On the HTH-type transcriptional repressor GlcR from Actinomycetes, the starting nanobody covers a largely hydrophobic stretch of β-strands, edged by charged residues in nearby loops and a helix. Nobody has made or tested these binders, so every structure and binding effect described here is a computed prediction.

Target sequence, possibly a single domain: MVITHAIPIAGRLSGNPHIALQILGGRVRGLTQAAVGQSTVEAASRLRPDIAFVGANGIHATFGLSTPDPEEAAVKAAFVTSARRVVVLADSSKLDAETLVQFAALKDVDTVITDHEPSEELSAALAEAGVDVVIA

Starting nanobody: QVQLQESGGGLVQAGGSLRLSCAASGSITKLGIVGWYRQAPGKQRELVAVIAGSITLYADSVKGRFTISRDNAKNTVYLQMDSLRPEDTAVYYCNAMRLGPDEEEYWGQGTQVTVSS

Co-folded model of the target and the binder:
Amino acid sequence: MVITHAIPIAGRLSGNPHIALQILGGRVRGLTQAAVGQSTVEAASRLRPDIAFVGANGIHATFGLSTPDPEEAAVKAAFVTSARRVVVLADSSKLDAETLVQFAALKDVDTVITDHEPSEELSAALAEAGVDVVIA
Amino acid sequence: QVQLQESGGGLVQAGGSLRLSCAASGSITKLGIVGWYRQAPGKQRELVAVIAGSITLYADSVKGRFTISRDNAKNTVYLQMDSLRPEDTAVYYCNAMRLGPDEEEYWGQGTQVTVSS
Repeated sequence: MVITHAIPIAGRLSGNPHIALQILGGRVRGLTQAAVGQSTVEAASRLRPDIAFVGANGIHATFGLSTPDPEEAAVKAAFVTSARRVVVLADSSKLDAETLVQFAALKDVDTVITDHEPSEELSAALAEAGVDVVIA
Repeated sequence: QVQLQESGGGLVQAGGSLRLSCAASGSITKLGIVGWYRQAPGKQRELVAVIAGSITLYADSVKGRFTISRDNAKNTVYLQMDSLRPEDTAVYYCNAMRLGPDEEEYWGQGTQVTVSS
């Protein structure tokens, strides 16, 4: 299998490099289109990455983390479940937004990195869920 | 359109130090995942280090010897390489990636690091 979009978090995931390469299978631009499908979900479920970096199209106080593509959501959910630490990167346009498919609840995330302070409602929900917010 | 420019490579004796710089023409380094990769002759490209926000990650082969850091004011990511070994000889590439719906990935052209024994 040729992996053309190596995930920059591979240093932690590459405590087993072969596992990191499987995560990046497929030929797409960006990580949301990298490796999707059932074999990727099954492989991710057997891993215990130290850290997963994921993007989100929406971060919402009640709906949690979302993306518009169900297959990408399934892959993201698998890595959120299997990783020891979960870090979400999203600009402020994704705060208080919802898209079609939830892939994680706020309580499933350790850190959100964004470029603007979240709304009062979202900040309260993140704090309640134990999520650390980093303003970049 | 973002462009990445690596600098700081060169020839150094084993045990020496180099500092690589990756200057970005945009602000991708602020909310991006920025990494250093290297490729030795005849080998596959491998991850060296990653920085995302305040989070840093290192390949096991460089832990304790290399330090990745970022200067947001200069849109620049650095790789401080200490205690260099001949096996660190490679072309070092900067990569920057923005996650989310407008995902972008950029590579620099690479800078040669040669460590002589």

Numbering is sequential along each chain rather than following an antibody scheme. Replacements are always in the binder, and each trial is compared with the baseline, the best design so far.

## Trial 1: Position 30

What does K30→E do in CDR1?

Prediction: The design ranks worse. The binder's K30 rests against the target's A136, whereas the glutamate variant finds no reliable pose. A136 ends the chain shown, so its terminal carboxylate may repel an acidic neighbor.

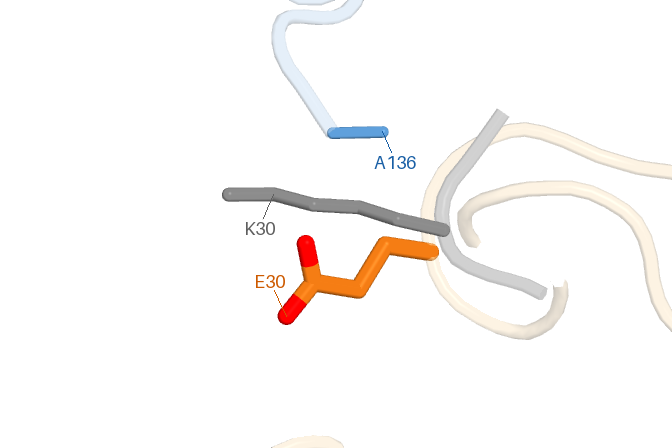
K30→E beside the target's A136, with the old side chain gray, the new one orange and target residues blue. Dashes in these pictures mark polar contacts in a single prediction; the discussion ignores those that don't recur across predictions.

## Trial 2: Positions 30, 57 and 101

How do K30→S in CDR1, L57→D in CDR2 and P101→S in CDR3 fare together?

Prediction: The set is harmless, ranking about level, and the baseline stays. In a shifted pose, position 30 lets go of the target's A136, and position 101 only grazes the target's K94, against which proline packed. Position 57 trades packing on the target's I51 for a like charge near its D50. These apparent losses do not explain the level result.

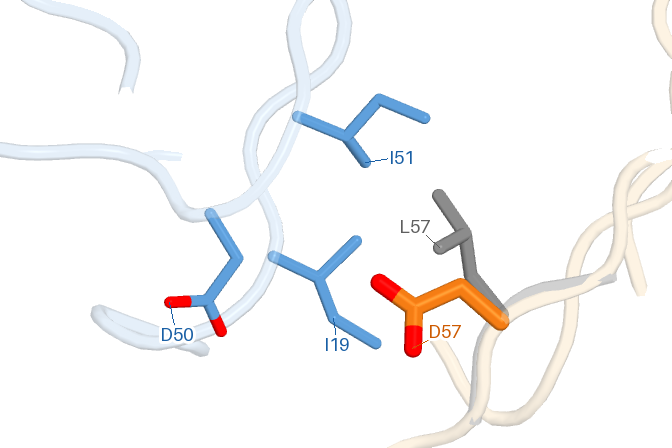
L57→D near the target's I19, D50 and I51, with the old binder laid onto the new pose.

## Trial 3: Position 52

What follows from A52→V in CDR2?

Prediction: This replacement is harmful. Valine keeps alanine's contact with the target's F53 and adds L89, but the pose moves. The binder's L99 loses the target's F53 and V54, and its P101 loses the target's K94. The extra bulk probably unseats CDR3.

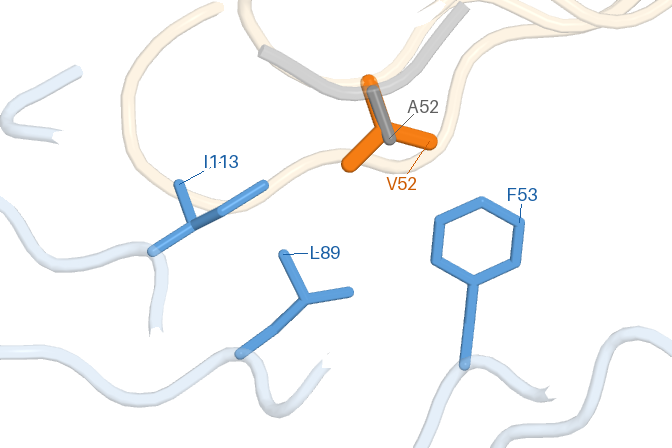
A52→V with the target's F53, L89 and I113.

## Trial 4: Position 32

How does G32→S in CDR1 compare?

Prediction: It ranks better and becomes the baseline. Glycine only brushes the target's L89, and serine makes no lasting contact. As the pose shifts, however, the binder's I33 reaches the target's I23, while its E103 packs against the target's G25 and hydrogen-bonds to the backbone of neighboring G26. Serine is less flexible than glycine and may help indirectly by shaping the loop.

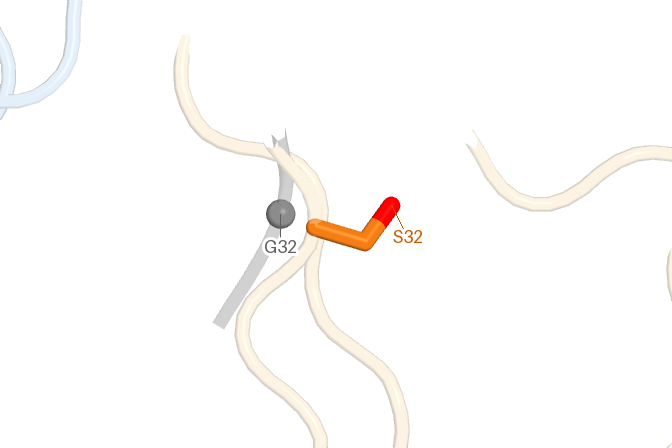
G32→S, with no target residue near enough to be drawn.

## Trial 5: Positions 31 and 103

What happens with L31→Y in CDR1 and E103→S in CDR3?

Prediction: The pair is very harmful, leaving no dependable pose. In the baseline, the binder's L31 nestles among the target's D91, I113, T114 and D115. Tyrosine may be too large there, and serine may be too short to reach the target's G26 as glutamate does. Either could be responsible.

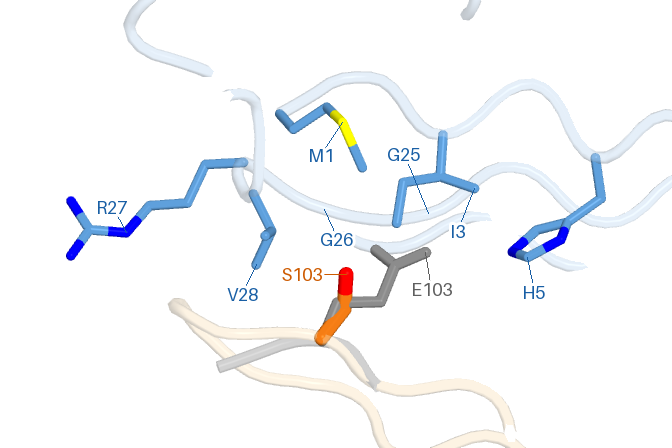
E103→S laid onto the baseline pose, near the target's G25, G26 and R27.

## Trial 6: Positions 31, 33 and 50

What comes of L31→V and I33→A in CDR1, with V50→T in CDR2?

Prediction: The variant ranks far worse, and its placement is uncertain. The binder's L31 lies against the target's I113 and its neighbors, I33 against the target's I23, F53 and L89, and V50 against the target's L21. Shrinking two side chains and making the third polar plausibly strips away too much hydrophobic contact.

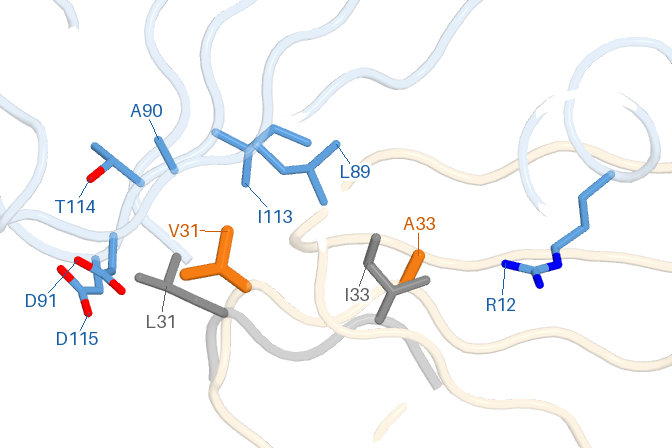
L31→V and I33→A with target residues including L89, D91 and I113.

## Trial 7: Positions 54, 101 and 103

Where do S54→L in CDR2 and P101→E and E103→F in CDR3 leave the design?

Prediction: It ranks far worse, with no trustworthy pose. Leucine adds bulk where serine just skims the target's V134. Glutamate replaces the rigid proline lying against the target's K94, and phenylalanine cannot form the side-chain hydrogen bond to the target's G26. Their separate effects are unknown.

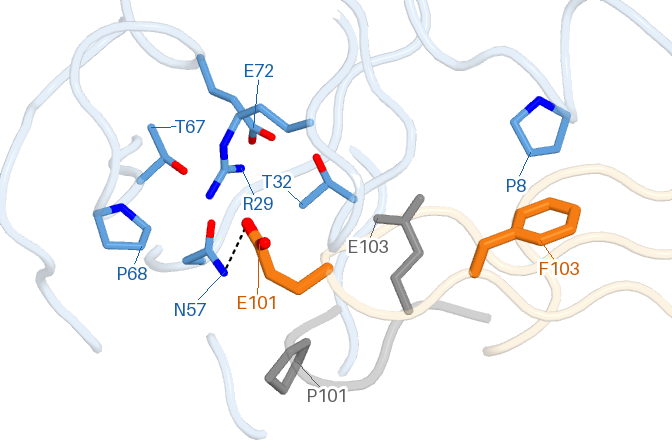
E103→F and P101→E with target residues including R29, N57 and E72.

## Trial 8: Position 99

What is the effect of L99→S in CDR3?

Prediction: Alone, it is very harmful. Leucine lies across the target's G25, V54, G55 and L89, while the serine variant has no convincing pose. Glycines leave room for a large side chain to approach the backbone, and a small polar one probably leaves this nonpolar patch unfilled.

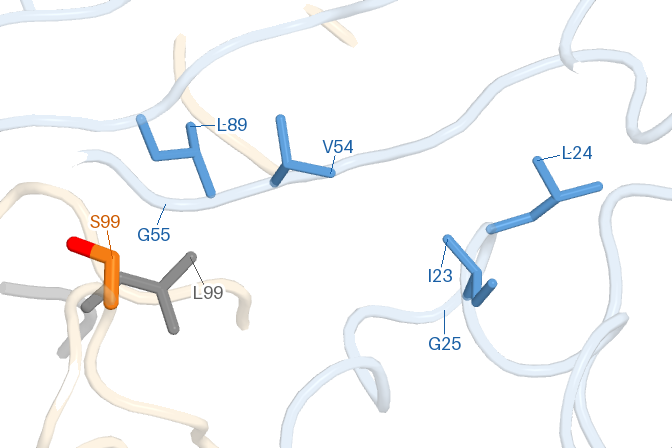
L99→S with the target's G25, V54, G55 and L89.

## Trial 9: Positions 31, 33 and 99

How does the binder respond to L31→V and I33→H in CDR1, plus L99→R in CDR3?

Prediction: Its ranking is far worse, and no clear pose emerges. Valine shortens the side chain beside the target's I113. Histidine and arginine put polar groups where isoleucine and leucine both meet the target's L89. Burying such groups is likely costly, though no single replacement can be blamed.

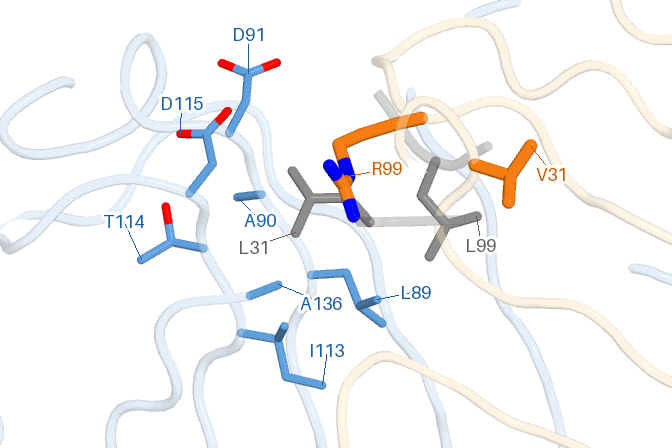
L99→R and L31→V laid onto the baseline pose, near the target's L89, D91 and I113.

## Trial 10: Positions 101 and 103

What do P101→L and E103→Q do in CDR3?

Prediction: Together they are very harmful, and the pose becomes unreliable. Leucine removes the backbone constraint of the proline beside the target's K94. Glutamine drops the charge near the target's G25 and G26 but could still hydrogen-bond, so the contacts do not readily explain so large a fall.

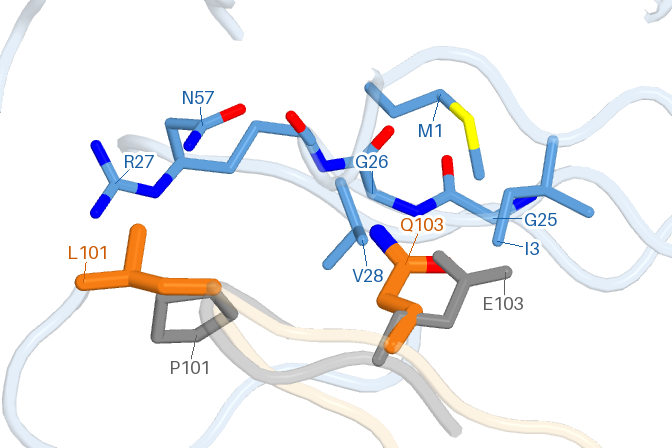
E103→Q and P101→L laid onto the baseline pose, near the target's G25, G26 and N57.

## Trial 11: Position 33

How does I33→R in CDR1 fare?

Prediction: This design ranks far worse and cannot be placed with confidence. Isoleucine sits among the target's I23, F53 and L89. None of these side chains can balance arginine's charge, which suggests that the site needs a nonpolar occupant.

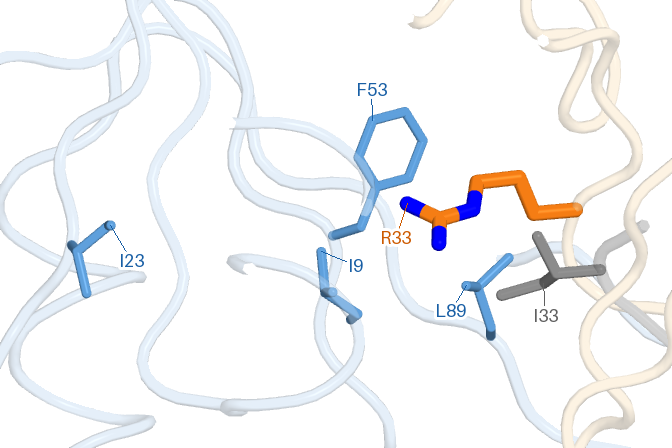
I33→R with the target's I9, I23, F53 and L89.

## Trial 12: Positions 30 and 100

What results from K30→S in CDR1 and G100→S in CDR3?

Prediction: The pair is helpful, and both replacements enter the baseline. Serine at 30 keeps lysine's contact with the target's A136. At 100, where glycine hardly reaches the target's G26, serine packs against the target's A90 and D91 and hydrogen-bonds to D91's side chain and backbone. The pose adjusts, moving the binder's P101 from the target's K94 to D91. Pairing a hydroxyl with aspartate is a plausible source of the gain, but it is not tested alone.

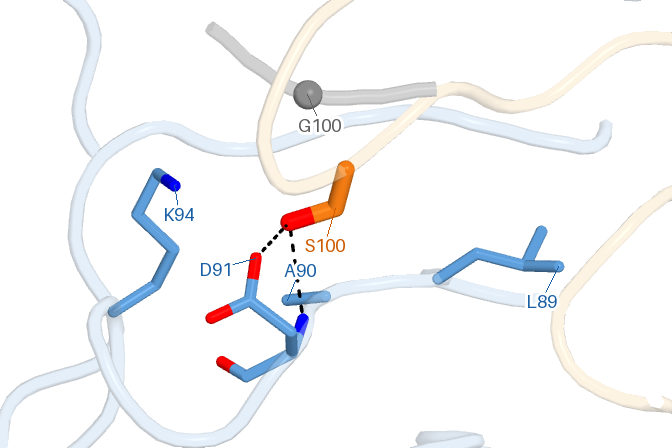
G100→S with the target's L89, A90, D91 and K94.

## Trial 13: Positions 33, 57 and 99

How do I33→L in CDR1, L57→D in CDR2 and L99→F in CDR3 compare?

Prediction: They rank better, and all three are carried forward. Position 33 keeps the target's F53 but gives up I23 and L89. Position 57 stays on the target's I51 and exchanges L21 for M1. Position 99 holds the target's G55 and L89 while leaving I23, L24 and V54; a flat ring may suit the surface over glycine.

In the shifted pose, the binder's L31 gains the target's A90, and its I55 gains the target's T111. Meanwhile, the binder's S100 and P101 lose some of their hold around the target's D91, and its E103 nears the target's like-charged E72. These mixed changes do not single out a cause.

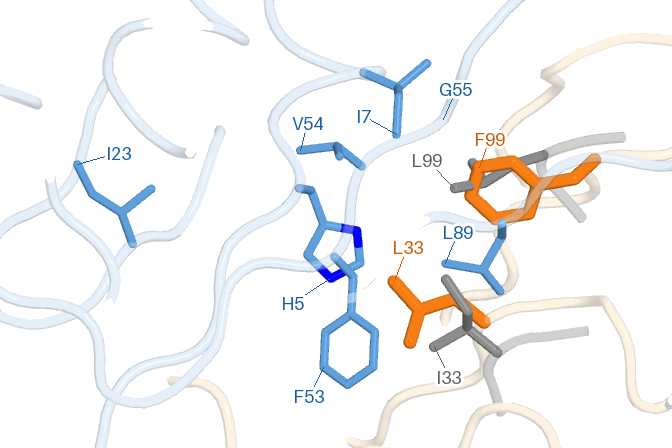
L99→F and I33→L with target residues including F53, G55 and L89.

## Trial 14: Position 31

What does L31→V in CDR1 do on its own?

Prediction: It is harmful. Valine keeps the target's D91, I113 and T114 and adds D115, but loses leucine's reach to L89 and A90. The pose moves, and the binder's D57 and P101 lose their links to the target's I51 and K94, respectively. New contacts from the binder's S30 and F99 apparently do not compensate.

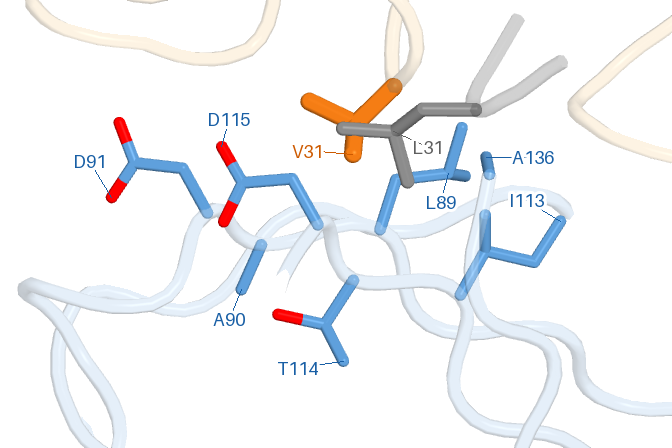
L31→V with target residues including L89, A90 and I113.

## Trial 15: Position 97

What is the outcome of M97→I in CDR3?

Prediction: The replacement is harmless, with about the same ranking, so the baseline stands. Neither side chain engages the target consistently, which probably explains the tolerance. A shift in pose brings the binder's L31 against the target's D115 without evident benefit.

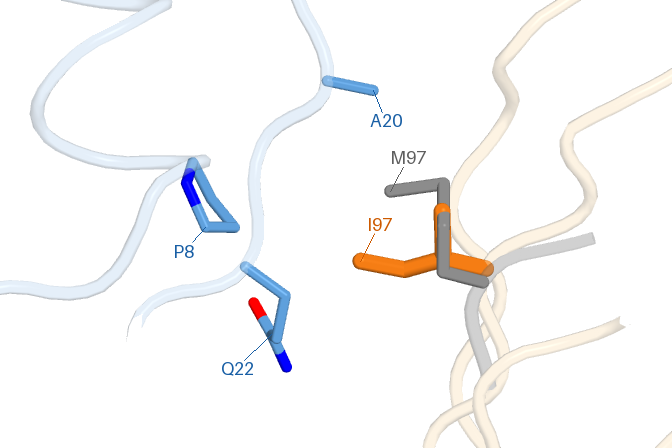
M97→I with the target's P8, A20 and Q22.

## Trial 16: Positions 29, 31 and 101

What happens when T29→S and L31→V in CDR1 join P101→A in CDR3?

Prediction: The ranking is essentially unchanged, and the baseline is kept. Position 29 has no stable contact either way. Valine now reaches the target's L89 and A90, trading I113 for D115, while alanine loses proline's backbone hydrogen bond to the target's K94.

The pose rearranges: the binder's F99 and S100 form backbone hydrogen bonds with the target's D91 and K94, respectively. The binder's S100 loses the target's D91, however, and its E103 loses a salt bridge to the target's K76. The rearrangement may offset the cost of valine seen in trial 14.

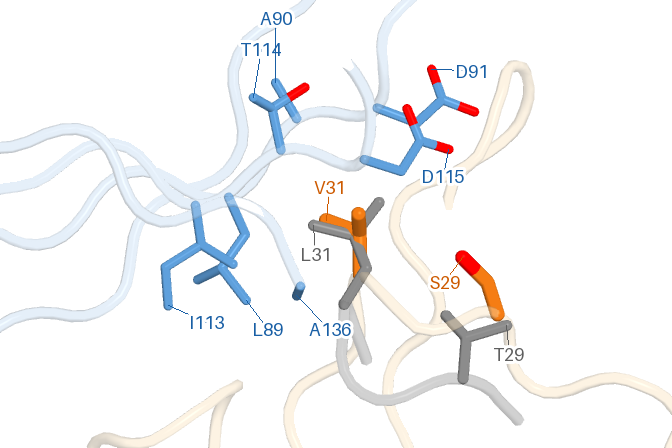
L31→V and T29→S with target residues including L89, D91 and D115.

## Trial 17: Positions 99, 103 and 106

What do F99→W, E103→F and Y106→Q do in CDR3?

Prediction: The combination is very harmful and yields no credible pose. Tryptophan may overfill phenylalanine's place against the target's G55 and L89. Replacing glutamate removes the salt bridge to the target's K76, along with the like charge near its E72. The binder's Y106 has no persistent target contact to lose.

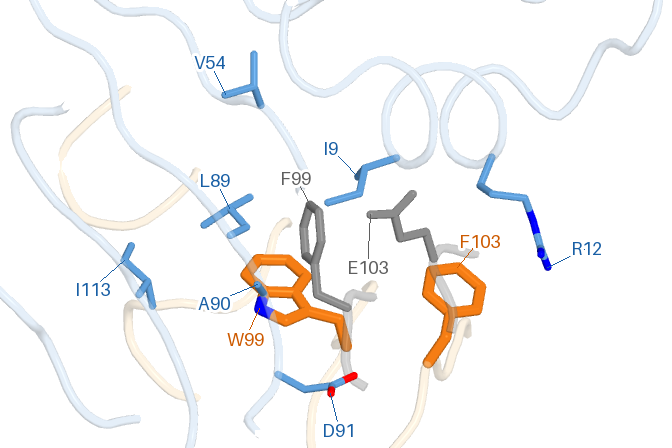
F99→W and E103→F with target residues including V54, L89 and D91.

## What the target wants

The best design overall comes from trial 13 and carries K30→S, G32→S, I33→L, L57→D, L99→F and G100→S. It is predicted to rank far better than the start, with a confidently modelled interface.

Final sequence: QVQLQESGGGLVQAGGSLRLSCAASGSITSLSLVGWYRQAPGKQRELVAVIAGSITDYADSVKGRFTISRDNAKNTVYLQMDSLRPEDTAVYYCNAMRFSPDEEEYWGQGTQVTVSS

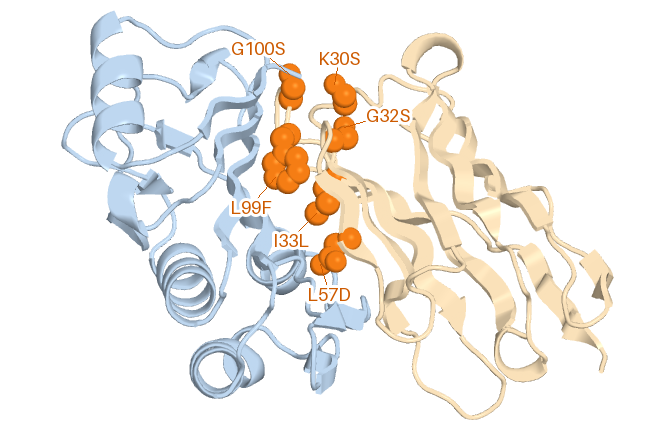
The final complex, with the target pale blue, the binder pale orange and side chains that differ from the start as orange spheres.

The predictions favor hydrophobic side chains of the right size over the target's strands. On the binder, that means leucine at 31 against the target's L89, A90 and I113, leucine or isoleucine at 33 against the target's F53, and phenylalanine or leucine at 99 against the target's G55 and L89. The binder's V50, small A52 and I55 complete the cover over the target's F53.

At the edges, they favor serine at binder position 32, probably for loop shape, and, as a pair, serines at 30 and 100, the latter hydrogen-bonding to the target's D91. The binder's E103, near the target's K76, is worth keeping: every variant replacing it ranks far worse, although each also carries other replacements.

They argue against glutamate at binder position 30, arginine at 33, valine at 52, serine at 99 and, on its own, valine at 31.